# Designing a minibinder against the endonuclease YncB

A methionine, paired with a neighboring tryptophan, puts a conspicuous hydrophobic patch on one loop of YncB, a thermonuclease-family endonuclease from Cytophagales. A helical, 68-residue minibinder starts out spanning this loop and a helix near the target's C-terminus. Every complex described here is a model, and every binding outcome is a prediction drawn from such models, with nothing measured.

Target sequence: MKKLNLSLLIFFAAIPVLANDDITGKVTTVIDGNTVEILGDDNEKHKVILTGIDCPELTQAFGENAKRHLEKMMLNKKVVVKFKGKDMWGNRLAIVLIKGETDPRIDLLKEGLAWTSERNPDPELENLRIRAQEKRKGLWKEPTPTPPWTYRREQTMMEAKSS

Starting binder: QSEDFYDRFLYYYRLLRQARKDGVKFTPEDVKDFVKENSGTDNPDENERIAELLMRLLDDDYYYEEEQ

Modelled complex:
Amino acid sequence: MKKLNLSLLIFFAAIPVLANDDITGKVTTVIDGNTVEILGDDNEKHKVILTGIDCPELTQAFGENAKRHLEKMMLNKKVVVKFKGKDMWGNRLAIVLIKGETDPRIDLLKEGLAWTSERNPDPELENLRIRAQEKRKGLWKEPTPTPPWTYRREQTMMEAKSS
Amino acid sequence: QSEDFYDRFLYYYRLLRQARKDGVKFTPEDVKDFVKENSGTDNPDENERIAELLMRLLDDDYYYEEEQ
């Protein structure tokens, strides 16, 4: 009657389907609002950057706020990591889903703690950013907030001039 | 000395940015090698610092992704 079929369906539905280079693991460190370190189920450490958003640098206004917010959401939580690319240093860019379900980028944008990409932003993420701006959430309370890519460029140029 | 540093930094940045616009792909190690080869062996610590700053600017626009 209800023998192995129900158990198989329940068990199969509880197991996520992973892409070739997706991993599962636990967030052990939040480095900044964009960047986490994950101890994978493979027992390897993975430094992962949340793709599609750009949070203020730690030395920038709201940078520590973004880091703390991400810590509250992700620190010590199980995650599924869907890799999307690499930066120049070889760090993996990814979509990271808390408990396989919750995307922390959404709440970071809603709270005005992140920008979207400077070029070709994801339209759904950009809509969240615009709404946060309209509601004057977080960094959008400032009349002329500096984008993180502008801040980084300015810091690099100042260091070059003083070197 | 800092004017020499800054002028070299800007010059190399313009060359690498143009190379990227021309479709040349390069890694952080390629940037280090580029600076060394174009500066000679003078001031190896300065060359390392220039390469570090160049890599920060060059990382600003895009991440590297695996394509399917």

Each candidate makes a few swaps in the incumbent, the best design so far. Swapped residues always belong to the binder, and their contact partners to the target.

## The third helix and the target's Met88 loop

The first candidate is p.Leu57Ser + p.Leu58Ile + p.Glu66Trp. Leu57 rests on target Arg153 and Thr156, Leu58 covers Met88, and Glu66 lies near the similarly charged Asp21. Predicted affinity falls. Trp66 finds target Lys84 and Gly85, but Ser57 keeps only Thr156 and Ile58 has no lasting partner. The lost leucine packing probably outweighs the new contacts.

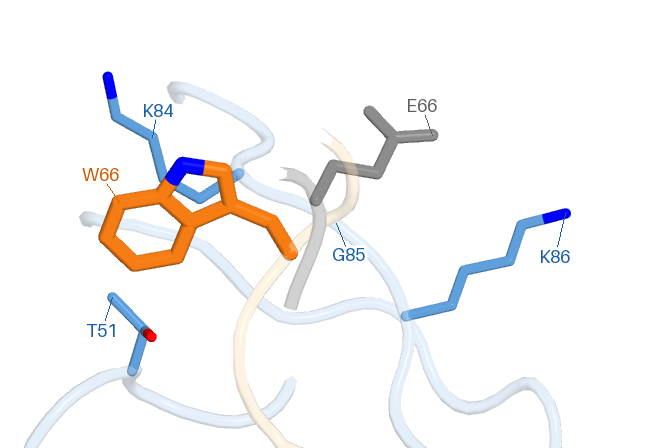
The swap p.Glu66Trp near target Lys84 and Gly85, with the old side chain gray, the new one orange and target residues blue. Dashes in these pictures mark polar contacts in a single prediction; the text goes by what most predictions agree on, which may be fewer bonds.

Next comes p.Leu53Val + p.Met55Ile + p.Tyr64Leu. Leu53 nestles among target Thr156, Glu159 and Ala160, and Met55 meets Trp89. Tyr64 lies against Lys86, their backbones hydrogen-bonded. The calculation strongly disfavors the set and finds no reliable binding position. Valine and isoleucine branch close to the backbone, which may cost both reach and helix stability.

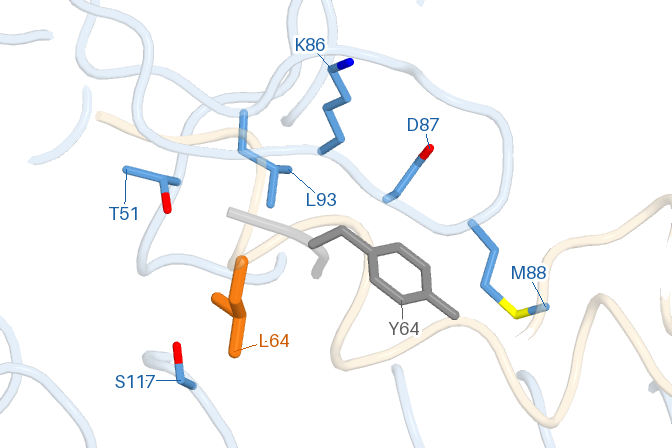
The swap p.Tyr64Leu, overlaid on the earlier pose near target Lys86, Asp87 and Met88.

In p.Leu57Phe + p.Tyr62Trp + p.Tyr64Trp, three side chains grow. Leu57 touches target Arg153 and Thr156, Tyr62 has no regular partner, and Tyr64 touches Lys86. The combination is expected to hurt. Its placement is uncertain, so crowding by the larger rings is only a guess.

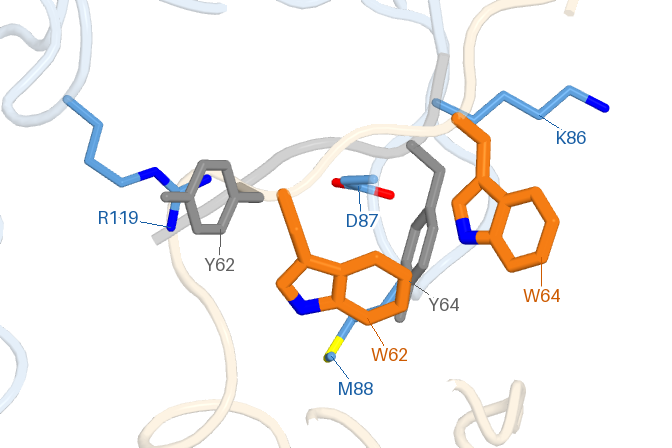
The swaps p.Tyr64Trp and p.Tyr62Trp, with target Lys86, Asp87, Met88 and Arg119.

The pair p.Asp59Ala + p.Tyr64Trp revisits the tyrosine on target Lys86. Asp59 contacts Met88 and Trp89 and hydrogen-bonds to the Met88 backbone, while sitting close to the acidic Asp87. Predicted affinity rises, and this becomes the incumbent. Ala59 keeps Trp89, Trp64 moves against target Glu118, and binder Asp60 now leans on Arg152. Relief of charge repulsion beside a hydrophobic patch is a plausible reason, though neither swap is tested alone.

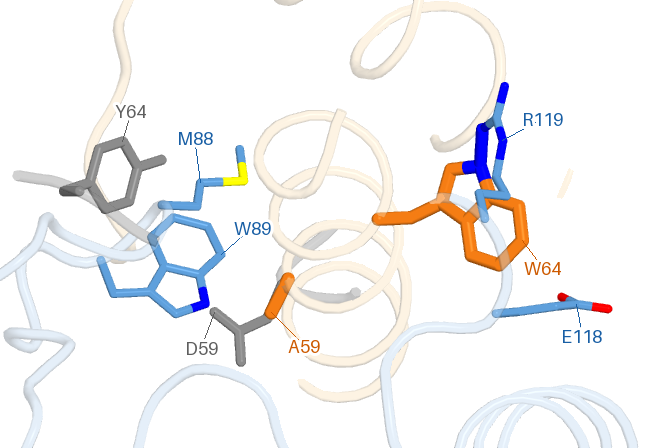
The swaps p.Tyr64Trp and p.Asp59Ala, with target Met88, Trp89, Glu118 and Arg119.

With p.Phe26Tyr + p.Leu57Asn + p.Tyr62Phe, the affected residues are Phe26 on target Met88, Leu57 on Arg153, and Tyr62, which grazes Met88. Predicted affinity falls sharply, and the model cannot settle on a complex. Serine, phenylalanine and asparagine at 57 have all appeared in losing candidates, suggesting that leucine's size and nonpolar surface suit the spot.

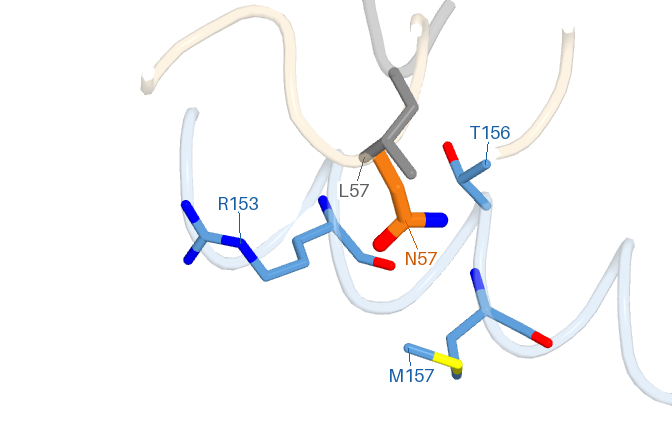
The swap p.Leu57Asn, with target Arg153, Thr156 and Met157.

## The first helix and the target's C-terminal helix

The candidate p.Phe9Glu + p.Tyr13Trp + p.Pro28Ser alters Phe9, which covers target Met157 and Ala160, Tyr13, which brushes Arg153, and Pro28, which rests on Trp89. This is expected to hurt badly. No dependable pose emerges, perhaps because a charged glutamate is costly to bury against methionine and alanine.

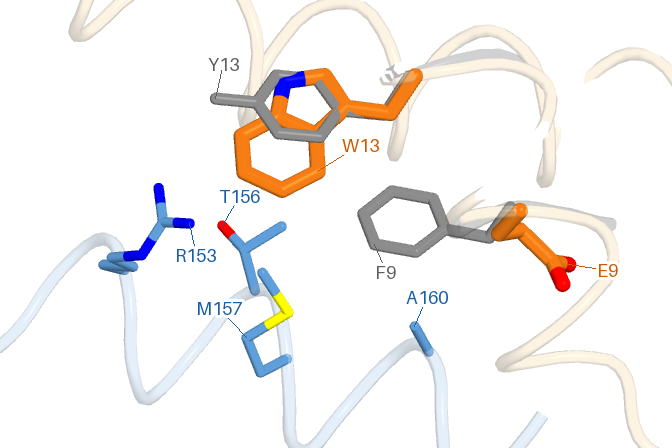
The swaps p.Phe9Glu and p.Tyr13Trp, overlaid on the earlier pose beside target Arg153, Met157 and Ala160.

In p.Tyr6Gly + p.Phe9Tyr + p.Tyr62Lys, Tyr6 and Phe9 both start on target Met157 and Ala160, with Tyr6 also reaching Lys161. Tyr62 only skims Met88. The calculation heavily disfavors the result and leaves its docking unresolved. Glycine removes a whole ring and tends to loosen helices, while tyrosine brings a hydroxyl to a nonpolar contact. Either could contribute.

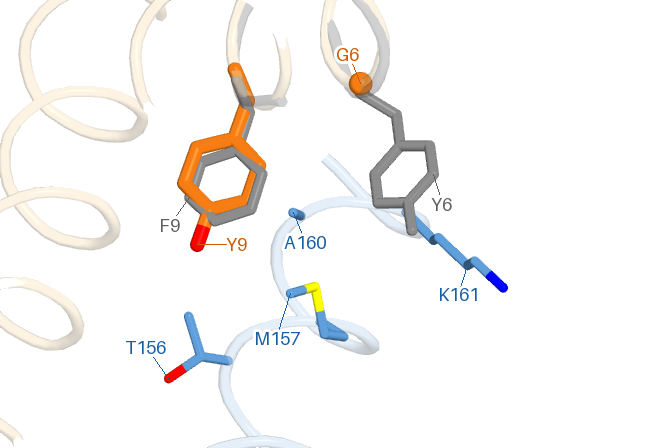
The swaps p.Phe9Tyr and p.Tyr6Gly, overlaid on the earlier pose beside target Met157, Ala160 and Lys161.

The set p.Tyr6Phe + p.Leu58Met + p.Asp60Thr changes Tyr6 on the same three target residues, Leu58 on Met88, and Asp60, which forms a salt bridge with Arg152. Predicted affinity falls. The binder shifts, though Phe6 and Met58 keep their predecessors' partners. Thr60 touches target Trp149 and Arg152 but cannot pair charges, making the lost bridge the likeliest cause.

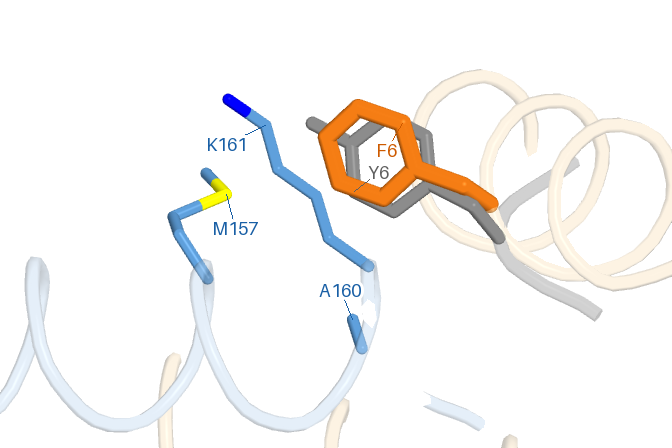
The swap p.Tyr6Phe, with target Met157, Ala160 and Lys161.

For p.Leu10Ala + p.Arg56Glu + p.Gln68Leu, the old contacts are a light touch of Leu10 on target Met157 and a salt bridge from Arg56 to Glu159. Gln68 holds nothing consistently. A large drop in predicted affinity follows, with no trustworthy arrangement of the chains. Reversing the charge at 56 would turn attraction to Glu159 into repulsion, which may explain it.

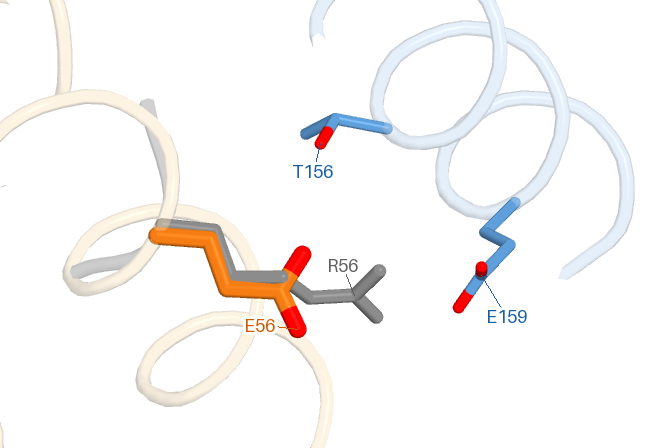
The swap p.Arg56Glu, overlaid on the earlier pose near target Thr156 and Glu159.

## Around target Glu118 and Trp149

The candidate p.Leu58Ala + p.Asp60Ser + p.Tyr62His replaces Leu58 on target Met88, Asp60 at its bridge to Arg152, and Tyr62 at the edge of Met88. It is strongly disfavored by the calculation. In a shifted pose, Ser60 and His62 hydrogen-bond to target Glu118, and His62 also meets Trp149, but Ala58 hardly reaches Met88. The new bonds apparently cannot repay the lost packing and salt bridge.

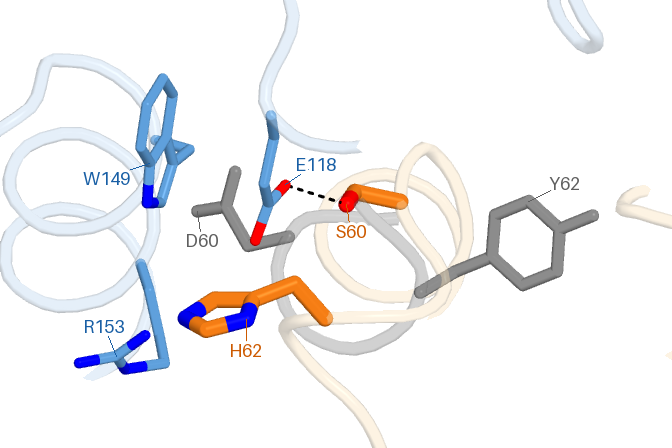
The swaps p.Tyr62His and p.Asp60Ser, with target Glu118, Trp149 and Arg153.

Next is p.Tyr6Asn + p.Leu10Arg + p.Trp64Phe. Tyr6 spans target Met157, Ala160 and Lys161, Leu10 brushes Met157, and Trp64 lies on Glu118. These swaps are expected to hurt. Phe64 moves to target Ser117 and Trp149, while neither Asn6 nor Arg10 holds Met157. Leaving that methionine less covered may be the cost.

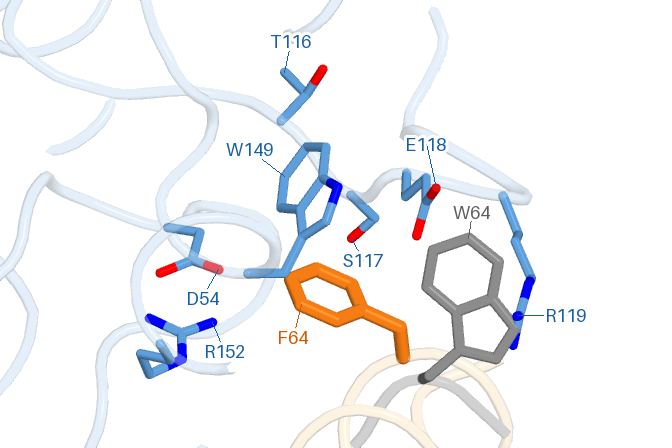
The swap p.Trp64Phe, with target Ser117, Glu118 and Trp149.

Two acids become amides in p.Asp33Gln + p.Glu67Gln. Asp33 has no stable partner, and Glu67 just reaches target Asn120. Predicted affinity is essentially unchanged, so the incumbent stays. Gln67 settles against Ser117 and its backbone hydrogen-bonds to Asn120, while Gln33 remains unengaged. Extra contacts in a model need not bring a predicted gain.

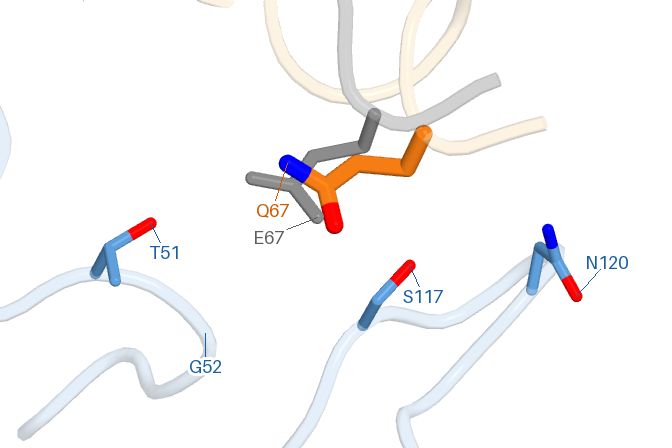
The swap p.Glu67Gln, with target Ser117 and Asn120.

## Target Met88, Trp89 and Glu159

In p.Met55Trp + p.Tyr62Gly, Met55 starts against target Trp89 and Tyr62 in slight contact with Met88. The calculation disfavors the pair. Trp55 reaches both target residues, but Gly62 touches nothing steadily, the binder moves, and its Phe26 and Leu58 lose Met88. The bulky ring may displace its neighbors, or glycine may weaken the helix.

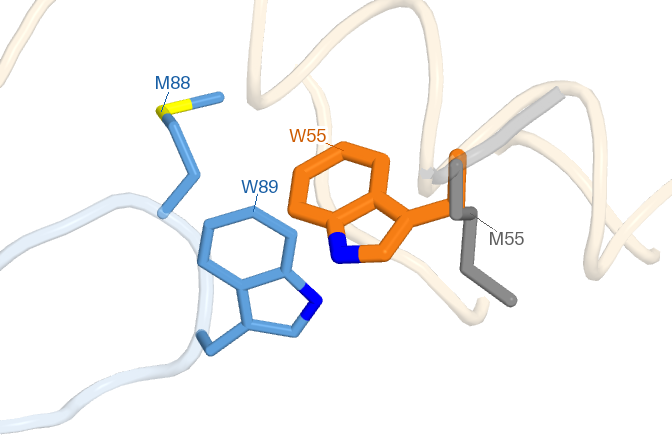
The swap p.Met55Trp, with target Met88 and Trp89.

The set p.Phe26Leu + p.Asp33Gln + p.Arg49His involves Phe26 on target Met88, the unpartnered Asp33, and Arg49, which in the incumbent hydrogen-bonds to Ser163. It is expected to help, and all three swaps carry forward. His49 lies against target Glu159 and hydrogen-bonds to it, Leu26 only grazes Met88, and Gln33 stays free. The histidine's compact polar contact is a reasonable explanation, though its contribution is not isolated.

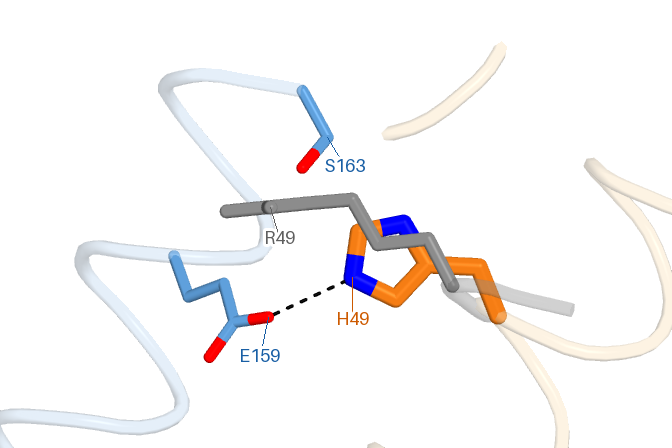
The swap p.Arg49His, with target Glu159 and Ser163.

## The binder's C-terminal end and target Ser117 to Arg119

Three consecutive aromatics change in p.Tyr62Arg + p.Tyr63Arg + p.Trp64Arg. In the incumbent, Tyr62 rests on target Met88, Tyr63 skims Arg119, and Trp64 contacts Glu118 and Trp149. Predicted affinity rises, giving a new incumbent. Arg62 hydrogen-bonds to the backbone of target Lys86. Arg63 forms a salt bridge with Asp54 and bonds to the Ile53 backbone, while Arg64 pairs with Glu118. Binder Glu67 also engages Ser117 and Arg119. Long, positive side chains seem to suit these acids and backbone oxygens well enough to offset the nearby target Arg119 and Arg152.

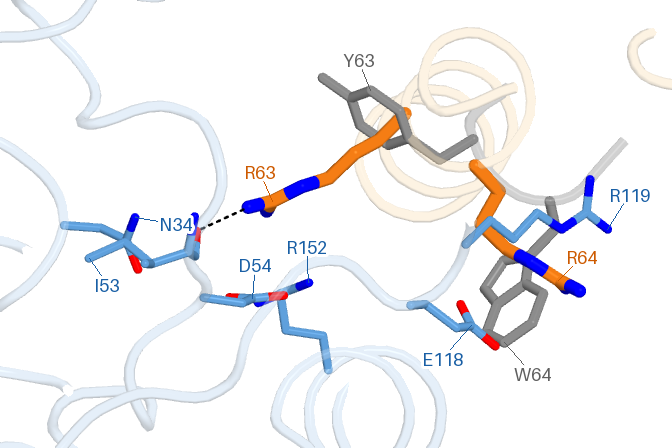
The swaps p.Trp64Arg and p.Tyr63Arg, with target Ile53, Asp54, Glu118, Arg119 and Arg152.

In p.Arg20Gln + p.Glu37Ala + p.Glu67Gln, neither Arg20 nor Glu37 has a lasting target contact. Glu67 lies on target Ser117 and Arg119, hydrogen-bonding to the backbones of Glu118 and Arg119. The calculation favors the candidate, which replaces the incumbent. Gln67 keeps the same partners and the other two positions still have none, so the contacts do not explain the gain. The same glutamine was part of a neutral candidate earlier, and cannot take the credit alone.

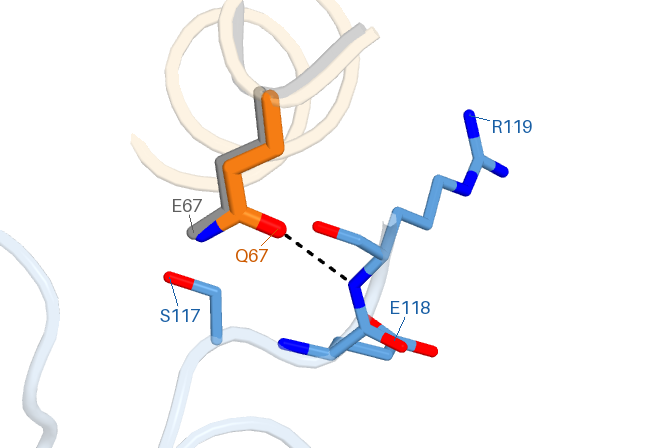
The swap p.Glu67Gln, with target Ser117, Glu118 and Arg119.

## The whole interface

That candidate is the best overall, with a confidently modeled interface and predicted affinity far above the start. It carries p.Arg20Gln + p.Phe26Leu + p.Asp33Gln + p.Glu37Ala + p.Arg49His + p.Asp59Ala + p.Tyr62Arg + p.Tyr63Arg + p.Tyr64Arg + p.Glu67Gln.

Final binder: QSEDFYDRFLYYYRLLRQAQKDGVKLTPEDVKQFVKANSGTDNPDENEHIAELLMRLLADDRRREEQQ

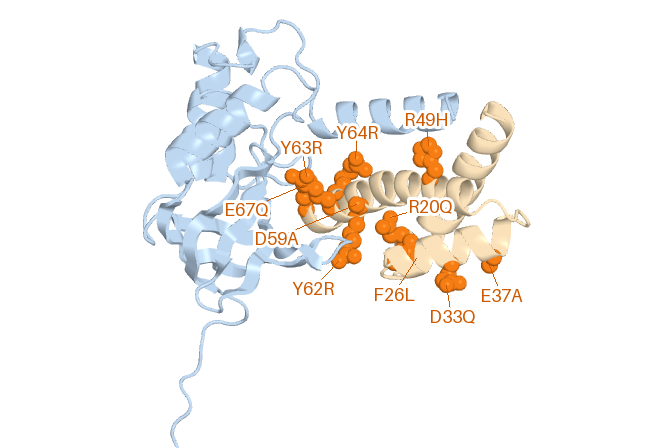
The final complex, with the target pale blue, the binder pale orange and side chains that differ from the start shown as orange spheres.

The predictions favor two hydrophobic contact areas supported by matched charges, although grouped swaps make each position's preference an inference. Along the target helix from Arg153 to Lys161, they favor keeping the binder's aromatic Tyr6 and Phe9 and its leucines at 53 and 57, with Phe5 as an untested neighbor. At target Met88 and Trp89, they favor Met55, Leu58 and a small, uncharged Ala59.

Around these areas, the favored binder offers His49 and Arg56 to target Glu159, and Asp60 to Arg152. Arginines at 62, 63 and 64 can reach target Asp54, Glu118 and nearby backbone, while Gln67 lies along Ser117 to Arg119. The calculations argue against shrinking the hydrophobic contacts or making them polar, adding bulk at 55 or 57, placing glycine in the helices, putting acids beside target Asp87 or Glu159, and giving up the salt bridge at 60.